# Fitting an antibody to a DUF6953 family protein

Target, a DUF6953 family protein from Rhizobium fredii: MTAKANDVAAWMMDALAADGTLYQDVAASSVADRFGQDFLIINANGNFGLSKAVLAAFNKLSGDNVVWSKSERCWRFRQDYDLPGRQQP

Starting antibody Fv: VH: EVQLVESGGGLVKPGGSLKLSCAASGFTVSEEIMSWVRQTPEKRLEWVAMINEDDGNTYYPDSVKGRFTISRDNAKNTLYLQMSSLRSEDTAMYYCARAFKLPSLDYWGQGTLVTVSA VL: DIQMTQSPASQSASLGESVTITCLASQTISSFLAWYQQKPGKSPQLLIYAADKLMDGVPSRFSGSGSGTKFSFKISSLQAEDFVSYYCQQYRQVSTTFGGGTKLEIK

Modelled complex:
């Protein structure tokens, strides 16, 4: 049975909710193991990331409550000190 | 039917240059991750270049970085490997290959032999 | 770079026997491992990706297992055409590397 990007995004949201933090490398490895390697891409820096479709679905599902920490390479829940937008230092 | 046909190999003196070609059919080169992999006389397999789909970013191991350049000509559906400053350890059969899942490689050409000898 | 240590370098076996080839990664590669078969005079052929997933058309006597740093490739009930060379490949990174290969020879 073929998984869809929405199924992957739902799993990512559950993982984030369970741990409070979802690291990109953990997400990529877990998504590959659970859903297959079709949902991964090679990023400009040569690391594995999640496909555009998966990220779009996850961003829509997680909304404004989830931010991306550039320095920690993880998603986490928004805090009062965070800057506007999804991307944080 | 997917086909990859390499050409351009030959005998070259150390310090020389050579440009390999890989004519692709049955798919569009720019829509796939493409790689060059070589096999040494000792039968070791060594990746030497990759060009990412869409964004066209290129990647090389340290052993060839600065000496080898992967490129593609989308109008001709052809992949290239420009080699310069060739050394005896570059002697190998050079394969072009198409990525399957990430850089695992499902289609390989038949190879073109490069011999670097004084 | 992630170093792949493949063993054994060569293995003798008889028709109908089973053999196991091992690859060890110098750091975790999760399940980003492929296995290739190479017949003499031919280019490598992808048999297994994602450590344990067979490519279409690959006989079921071939199997792969493992995750993290240790991976195994097994051929059950060896056939005459199986006595060729095999390579593993980590593709956890763009800087992909291959094991040193295993030549399987008939006794």
């Amino acid at each position: 049975m073929t998984a869809k990007a929405n199924d992957v995004a739902a799993w990512m949201m559950d993982a984030l909710a369970a741990d409070g933090t979802l690291y990109q490398d953990v997400a990529a490895s877990s998504v590959a193991d659970r859903f297959g390697q079709d949902f991964l891409i090679i990023n400009a820096n040569g690391n594995f990331g999640l496909s555009k479709a998966v990220l779009a679905a996850f961003n829509k599902l997680s909304g404004d409550n989830v931010v991306w920490s550039k320095s920690e390479r993880c998603w986490r829940f928004r805090q009062d000190y965070d800057l506007p937008g999804r991307q944080q230092p | 039917e997917v086909q990859l046909v390499e050409s351009g190999g030959g005998l070259v003196k150390p310090g020389g240059s050579l440009k390999l070609s890989c004519a692709a059919s049955g798919f569009t080169v720019s829509e796939e991750i493409m790689s060059w992999v070589r096999q040494t006389p000792e039968k070791r397999l060594e990746w030497v270049a990759m060009i990412n789909e869409d964004d066209g970013n290129t990647y090389y191991p340290d052993s060839v970085k600065g000496r080898f350049t992967i490129s593609r000509d989308n109008a001709k559906n052809t992949l290239y490997l420009q080699m310069s400053s060739l050394r005896s350890e570059d002697t190998a059969m050079y394969y072009c290959a198409r990525a399957f899942k990430l850089p695992s490689l499902d289609y390989w050409g038949q190879g073109t032999l490069v011999t670097v000898s004084a | 770079d992630i170093q792949m240590t493949q063993s054994p370098a060569s293995q003798s076996a008889s028709l109908g026997e089973s053999v196991t080839i091992t690859c060890l990664a110098s750091q975790t590669i999760s399940s980003f491992l492929a296995w290739y078969q190479q017949k003499p005079g031919k280019s490598p052929q992808l048999l297994i990706y994602a450590a344990d997933k067979l490519m279409d058309g690959v006989p079921s006597r071939f199997s792969g297992s493992g995750s993290g740093t240790k991976f195994s490739f097994k051929i059950s009930s060896l056939q005459a055409e199986d006595f060729v060379s095999y390579y593993c490949q980590q593709y956890r990174q763009v800087s992909t590397t291959f094991g040193g290969g295993t030549k399987l020879e008939i006794k």

The site spans the target's helical Ala32, Gln37 and Asp38, strand residues Leu40 to Asn43, Gly46 and Phe48, and loop residues Ala44 and Asn45. Antibody residues are marked VH or VL and numbered sequentially along each chain; unmarked residues belong to the target. All structures and binding effects here are computed, not measured.

## 1. What do VH Glu53→Asp and VH Tyr59→Phe do?

These CDR-H2 swaps are predicted to improve binding, and the mutant becomes the current lead. VH Tyr59 hydrogen-bonds to the backbone of Asn43 and Ala44. Phenylalanine lacks the hydroxyl but still rests on Gly46 and adds Ala44, so a nonpolar ring seems sufficient. Neither acid at VH 53 makes steady contact.

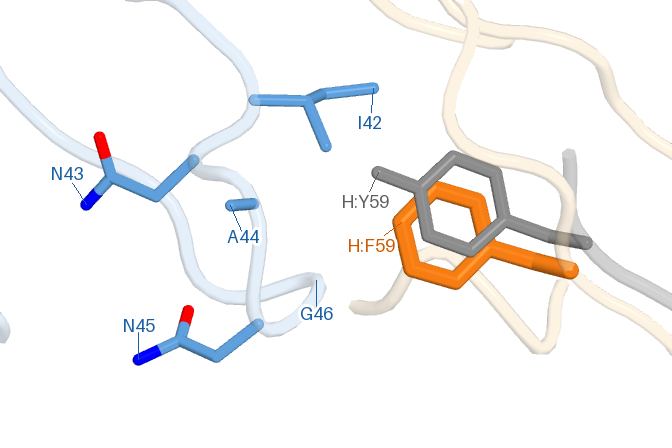
VH Tyr59→Phe beside Ile42 to Gly46, with the old side chain gray, the new one orange and target residues blue. These views use one predicted model apiece and draw its polar contacts as dashes; a bond that most other predictions lack is treated as absent in the text.

## 2. What follows from VH Ala99→Gly, VH Pro103→Leu and VL Ser31→Lys?

Computed binding goes up, and all three swaps are carried forward. In CDR-L1, VL Lys31 gains a backbone hydrogen bond with Gln37, while VL Ser30 loses its bond to Ser29. In CDR-H3, VH 99 stays out of contact and VH 103 leaves Phe48. VL Arg92 now packs against Phe48, and VH Lys101 against Asp38. The gain may lie in these rearrangements.

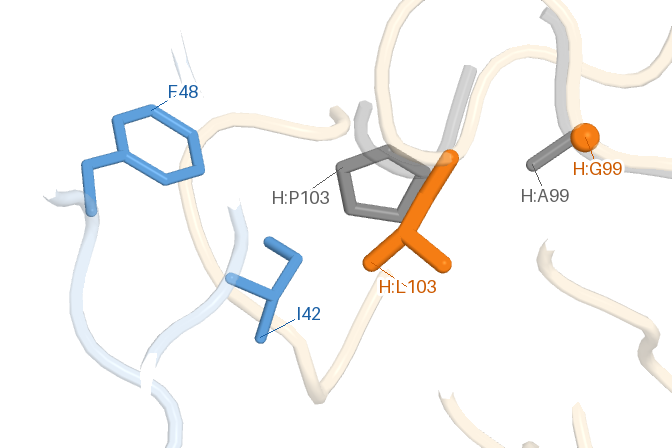
VH Pro103→Leu and VH Ala99→Gly, with Ile42 and Phe48.

## 3. How does CDR-L3 take VL Tyr91→Arg, VL Arg92→Thr and VL Val94→Ile?

The mutant is expected to be a much weaker binder. VL Arg91 still hydrogen-bonds to Gln37 but loses the ring's packing. VL Thr92 only grazes Phe48, VL Ile94 keeps Gly46 but not Ile42, and the VL Lys31 bond disappears. A hydrogen bond apparently cannot replace a close fit.

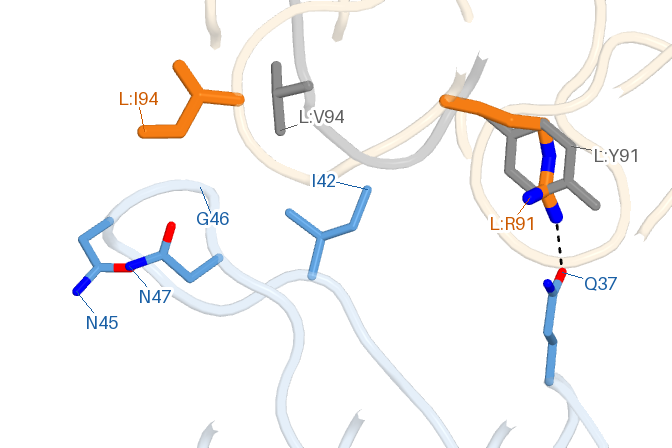
VL Val94→Ile and VL Tyr91→Arg, with Gln37, Ile42 and Gly46.

## 4. What about VH Asp54→Ser, VH Phe59→Leu and VL Phe32→Leu?

They are predicted to weaken binding sharply, and the model cannot place the antibody reliably. In the current lead, VH Asp54 forms a salt bridge with Lys52, VH Phe59 covers Asn45 and Gly46, and VL Phe32 meets Ala32, Gln37, Leu40 and Phe48. Losing the charge or either broad ring could be responsible.

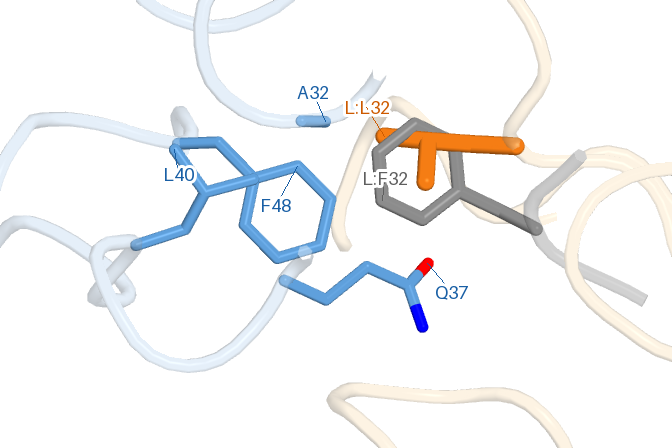
VL Phe32→Leu, with Ala32, Gln37, Leu40 and Phe48.

## 5. What comes of VH Asn52→Ser, VH Phe59→Ser and VL Ala50→Val?

Computed binding goes down steeply. The shorter VH Ser52 touches Ile42 without asparagine's hydrogen bond to its backbone, and VH Ser59 scarcely reaches Gly46. VL 50 only brushes Gln37 either way. VH Lys101 also loses Asp38 and VH Leu102 loses Ile41, suggesting that trimming CDR-H2 loosens the wider interface.

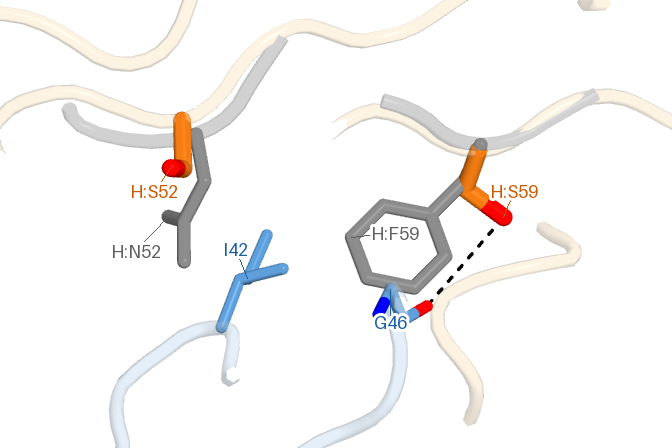
VH Phe59→Ser and VH Asn52→Ser near Ile42 and Gly46, with the old binder laid onto the new pose.

## 6. How do VH Ile33→Thr and VH Asp55→Trp fare?

The pair is expected to reduce affinity. In CDR-H1, the smaller, polar VH Thr33 gives up isoleucine's contact with Ile42, and VL Val94 loses Ile42 too. VH Asp55 skims Asn43 and Ala44, whereas tryptophan finds no steady partner. Poorer coverage of Ile42 is a plausible cost.

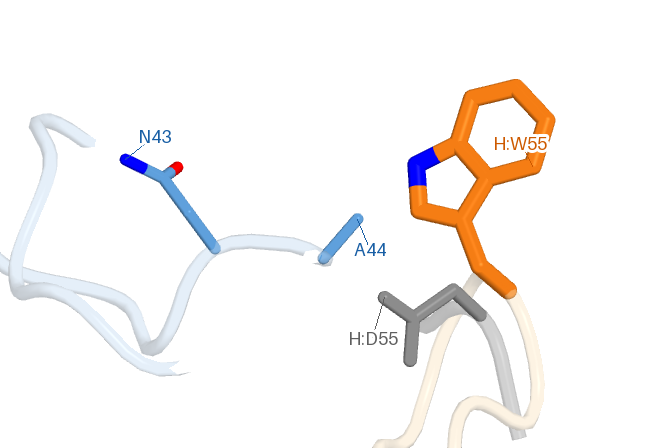
VH Asp55→Trp, with Asn43 and Ala44.

## 7. What is the effect of VL Ala50→Val and VL Val94→Ile?

These swaps are predicted to impair binding. VL Val50, in CDR-L2, packs against Gln37, which alanine hardly reaches. VL Ile94 meets Ile42 and Gly46 just as valine does. The contacts do not explain the decline.

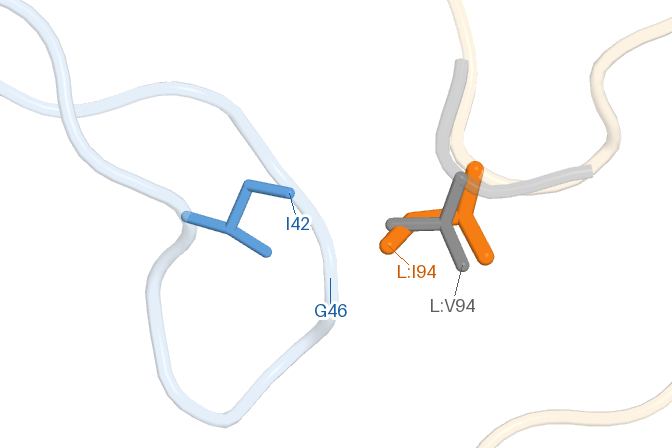
VL Val94→Ile, with Ile42 and Gly46.

## 8. What happens with VH Lys101→Tyr and VH Leu102→Gln?

The mutant is expected to be a far weaker binder. VH Tyr101 lies against Gln37 and Asp38 without lysine's salt bridge. VH Gln102 keeps Phe48 and hydrogen-bonds to the Leu40 backbone, but loses leucine's packing on Leu40 and Ile41. A polar amide probably suits this oily patch poorly, though either swap could contribute.

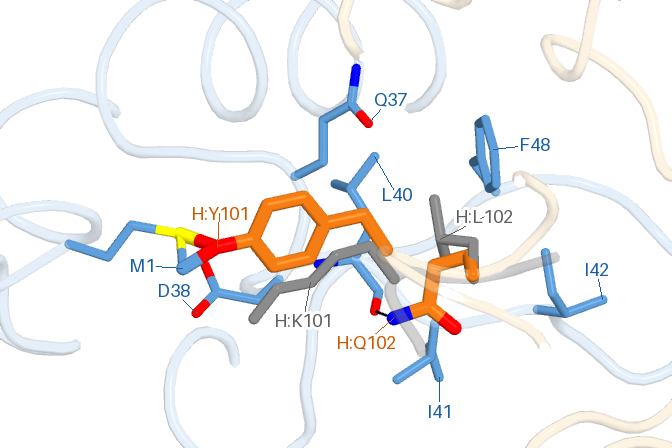
VH Leu102→Gln and VH Lys101→Tyr, with Gln37, Asp38, Leu40, Ile41 and Phe48.

## 9. Where do VH Met50→Tyr, VH Asn57→Lys and VL Lys31→Ser take the design?

Computed binding goes down markedly. VH Tyr50 touches Ile42, as the more flexible methionine does. VH Lys57 trades a hydrogen bond to the Ala44 backbone for simple packing, and the restored VL Ser31 loses the backbone bond with Gln37. Those bonds may help hold the loops in position.

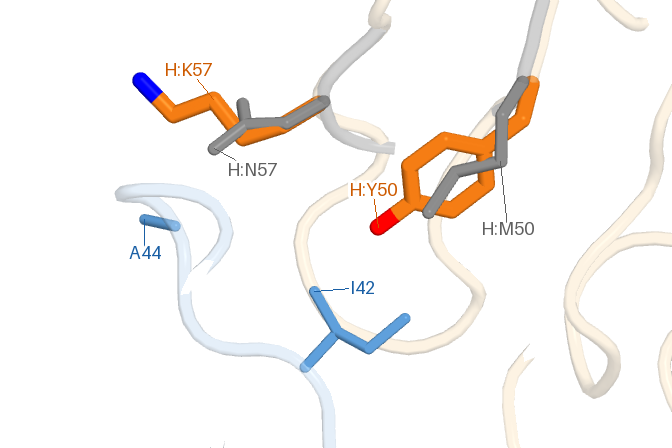
VH Met50→Tyr and VH Asn57→Lys, with Ile42 and Ala44.

## 10. How does CDR-H3 take VH Lys101→Ile and VH Ser104→Thr?

The pair is predicted to strengthen binding, and this mutant becomes the current lead. VH Ile101 gives up the Asp38 salt bridge but packs against both Gln37 and Asp38. VH 104 makes no steady contact before or after, and VL Phe32 loses Ala32. Exposed salt bridges compete with water, so snug packing may be worth more here, although threonine could also help indirectly.

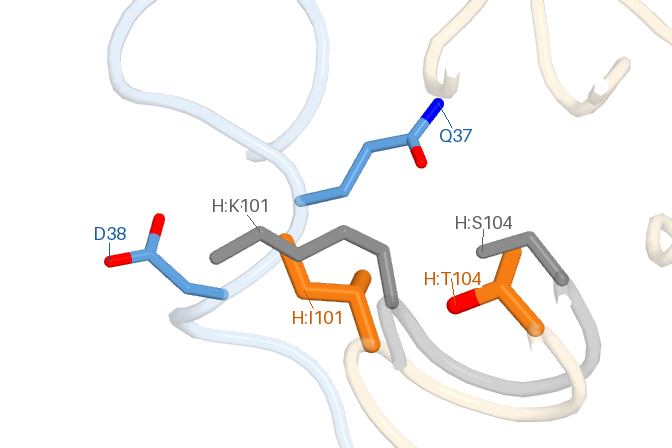
VH Lys101→Ile and VH Ser104→Thr, with Gln37 and Asp38.

## 11. What do VH Asp55→Tyr and VL Arg92→Pro bring?

They are expected to reduce affinity. VH Tyr55 loses aspartate's faint contact with Asn43 and Ala44. VL Pro92 hardly reaches Phe48, where arginine packs, and may also constrain CDR-L3. VH Ile33 gains packing on Ile42, apparently too little to compensate.

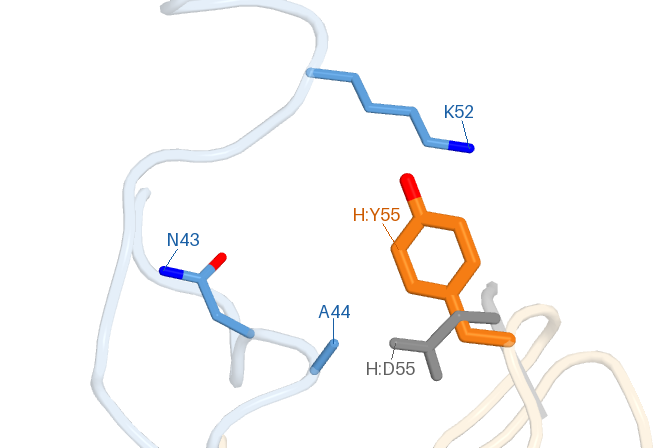
VH Asp55→Tyr, with Asn43, Ala44 and Lys52.

## 12. What results from VH Ile33→Trp, VL Phe32→Val and VL Arg92→Val?

They are predicted to impair binding severely, and the antibody sits differently. VH Trp33 spreads over Gln37, Ile42 and Phe48, where isoleucine only brushes Ile42. VL Val32 leaves Gln37, Leu40 and Phe48 for Ser29, and VL Val92 leaves Phe48 for Asp25. Adding bulk on one chain while removing it on the other may cause the shift.

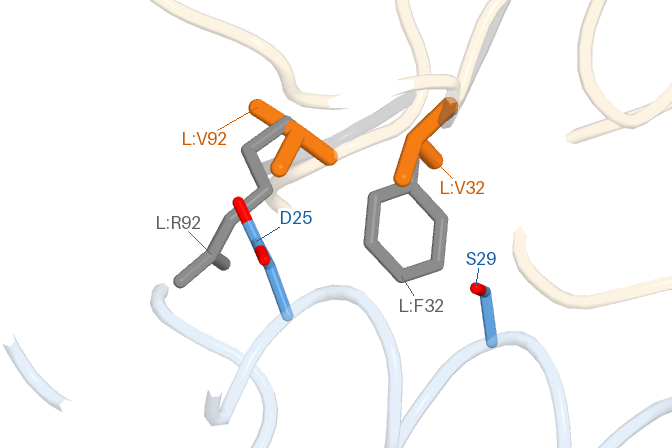
VL Phe32→Val and VL Arg92→Val near Asp25 and Ser29, with the old binder laid onto the new pose.

## 13. How about VH Asn52→Glu and VL Phe32→Trp?

Computed binding goes down sharply, and no trustworthy pose emerges. Glutamate lacks the amide with which VH Asn52 can donate a hydrogen bond to the Ile42 backbone. Tryptophan may be too large for the place VL Phe32 fills among Gln37, Leu40 and Phe48. Both explanations are tentative.

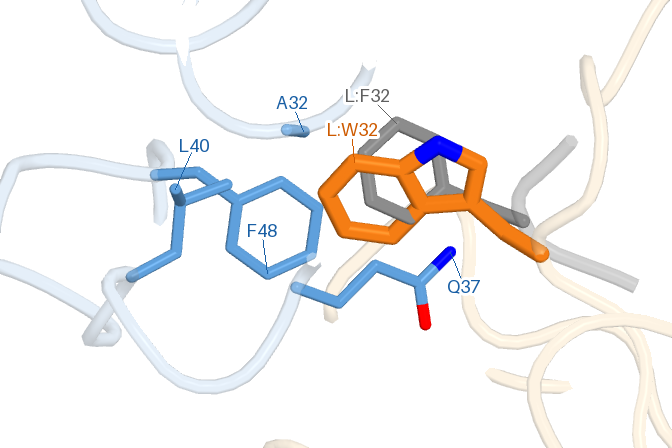
VL Phe32→Trp, with Ala32, Gln37, Leu40 and Phe48.

## 14. What changes with VH Leu103→Phe and VL Phe32→Thr?

The mutant is expected to be a much weaker binder. VH Phe103 keeps the Ile42 contact that leucine makes in the current lead and adds Phe48, while VH Ile33 also packs on Ile42. But VL Thr32 retains only Phe48, losing Gln37 and Leu40, and VL Arg92 slips off Phe48. The new ring does not seem to replace the old one.

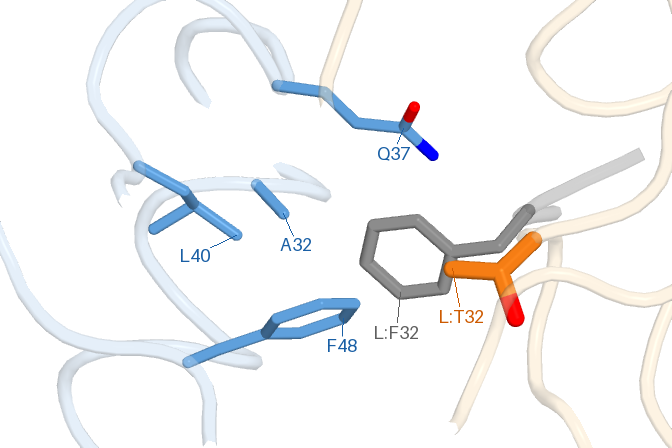
VL Phe32→Thr, with Ala32, Gln37, Leu40 and Phe48.

## 15. What do VH Asp55→Gln, VH Phe59→Trp and VL Tyr91→Gly do?

They are predicted to weaken binding greatly, leaving the pose uncertain. Glycine removes the VL Tyr91 side chain that both bonds to and packs against Gln37. Tryptophan may crowd Asn45 and Gly46, where VH Phe59 lies. VH Asp55 has little contact to lose.

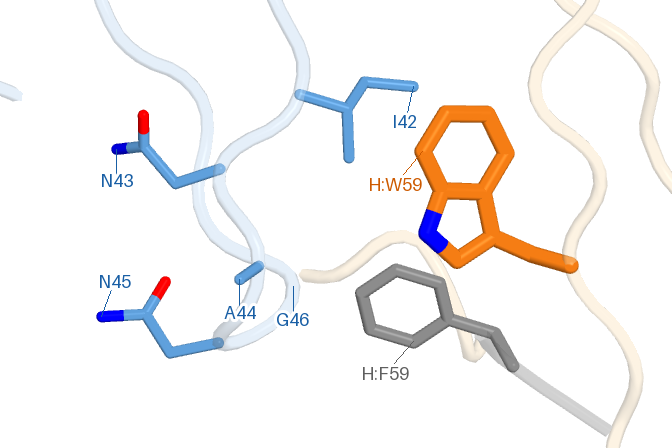
VH Phe59→Trp, with Ile42 to Gly46.

## 16. How do VL Tyr91→Arg and VL Val94→Tyr fare?

They are expected to reduce affinity considerably, again without a reliable pose. Arginine removes the ring that lies against Gln37, and tyrosine may not fit where the compact VL Val94 meets Ile42.

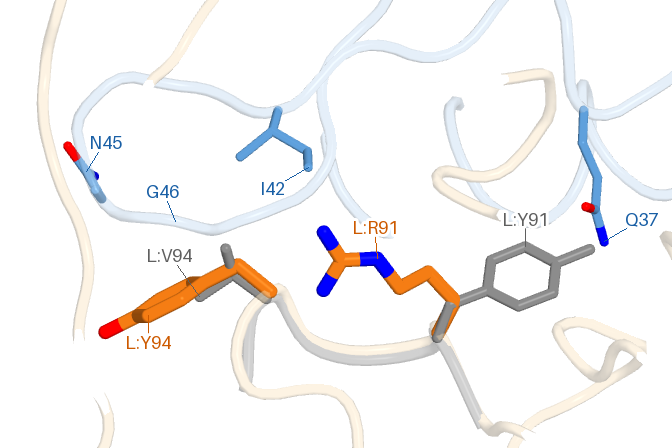
VL Val94→Tyr and VL Tyr91→Arg near Gln37, Ile42 and Gly46, with the mutant laid onto the earlier design's pose.

## 17. What follows from VH Leu102→Gly and VL Tyr91→Ala?

Computed binding goes down steeply. VH 102 loses Leu40 and Ile41, and VL 91 loses both its bond and its packing with Gln37. The new residues merely graze Phe48, and VL Arg92 no longer packs there. Such small replacements probably leave the interface underfilled.

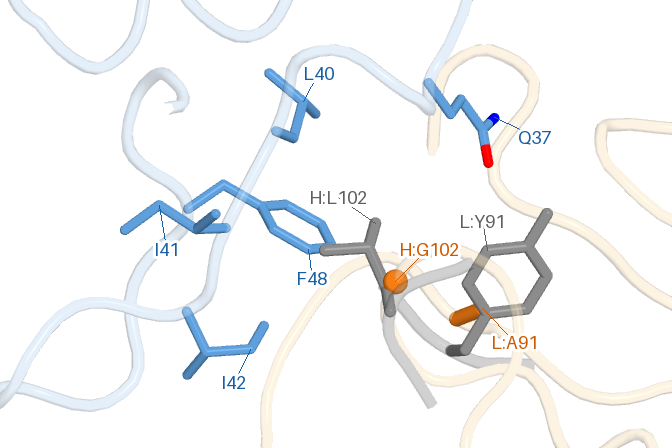
VH Leu102→Gly and VL Tyr91→Ala, with Gln37, Leu40, Ile41 and Phe48.

## What the target wants

Mutant 10 is the best overall, with a confidently modelled interface, and is expected to be a far stronger binder than the start. It carries VH Asp53, VH Phe59, VH Gly99, VH Ile101, VH Leu103, VH Thr104 and VL Lys31.

Its sequence: VH: EVQLVESGGGLVKPGGSLKLSCAASGFTVSEEIMSWVRQTPEKRLEWVAMINDDDGNTFYPDSVKGRFTISRDNAKNTLYLQMSSLRSEDTAMYYCARGFILLTLDYWGQGTLVTVSA VL: DIQMTQSPASQSASLGESVTITCLASQTISKFLAWYQQKPGKSPQLLIYAADKLMDGVPSRFSGSGSGTKFSFKISSLQAEDFVSYYCQQYRQVSTTFGGGTKLEIK

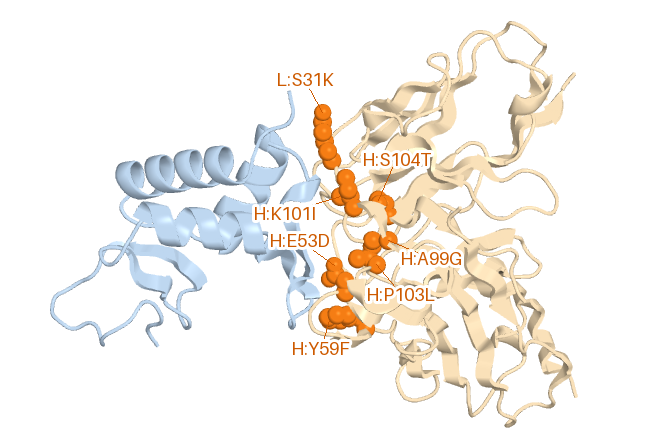
The final complex, with the target pale blue, the binder pale orange and side chains that differ from the start as orange spheres.

Every mutant combines swaps, so preferences at single positions are inferences. The predictions favor closely fitted nonpolar cover for the target's strands: VH Leu102 on Leu40, Ile41 and Phe48, and VH Met50, VH Leu103 and VL Val94 around Ile42. The long side chain of VL Arg92 adds packing on Phe48.

They also favor rings of the right size. VL Phe32 spans Gln37, Leu40 and Phe48, VL Tyr91 packs against and hydrogen-bonds to Gln37, and VH Phe59 lies over Asn45 and Gly46. Backbone hydrogen bonds, from VH Asn52 to Ile42 and between VL Lys31 and Gln37, appear worth keeping, as does VH Asn57 beside Ala44. Asp38 does not seem to need an opposite charge, since nonpolar VH Ile101 serves there.

The predictions disfavor mutants that shrink those rings or enlarge them to tryptophan, put a polar or tiny residue at VH 102, enlarge VL 94, or place an aromatic at VH 55, where it finds no steady contact.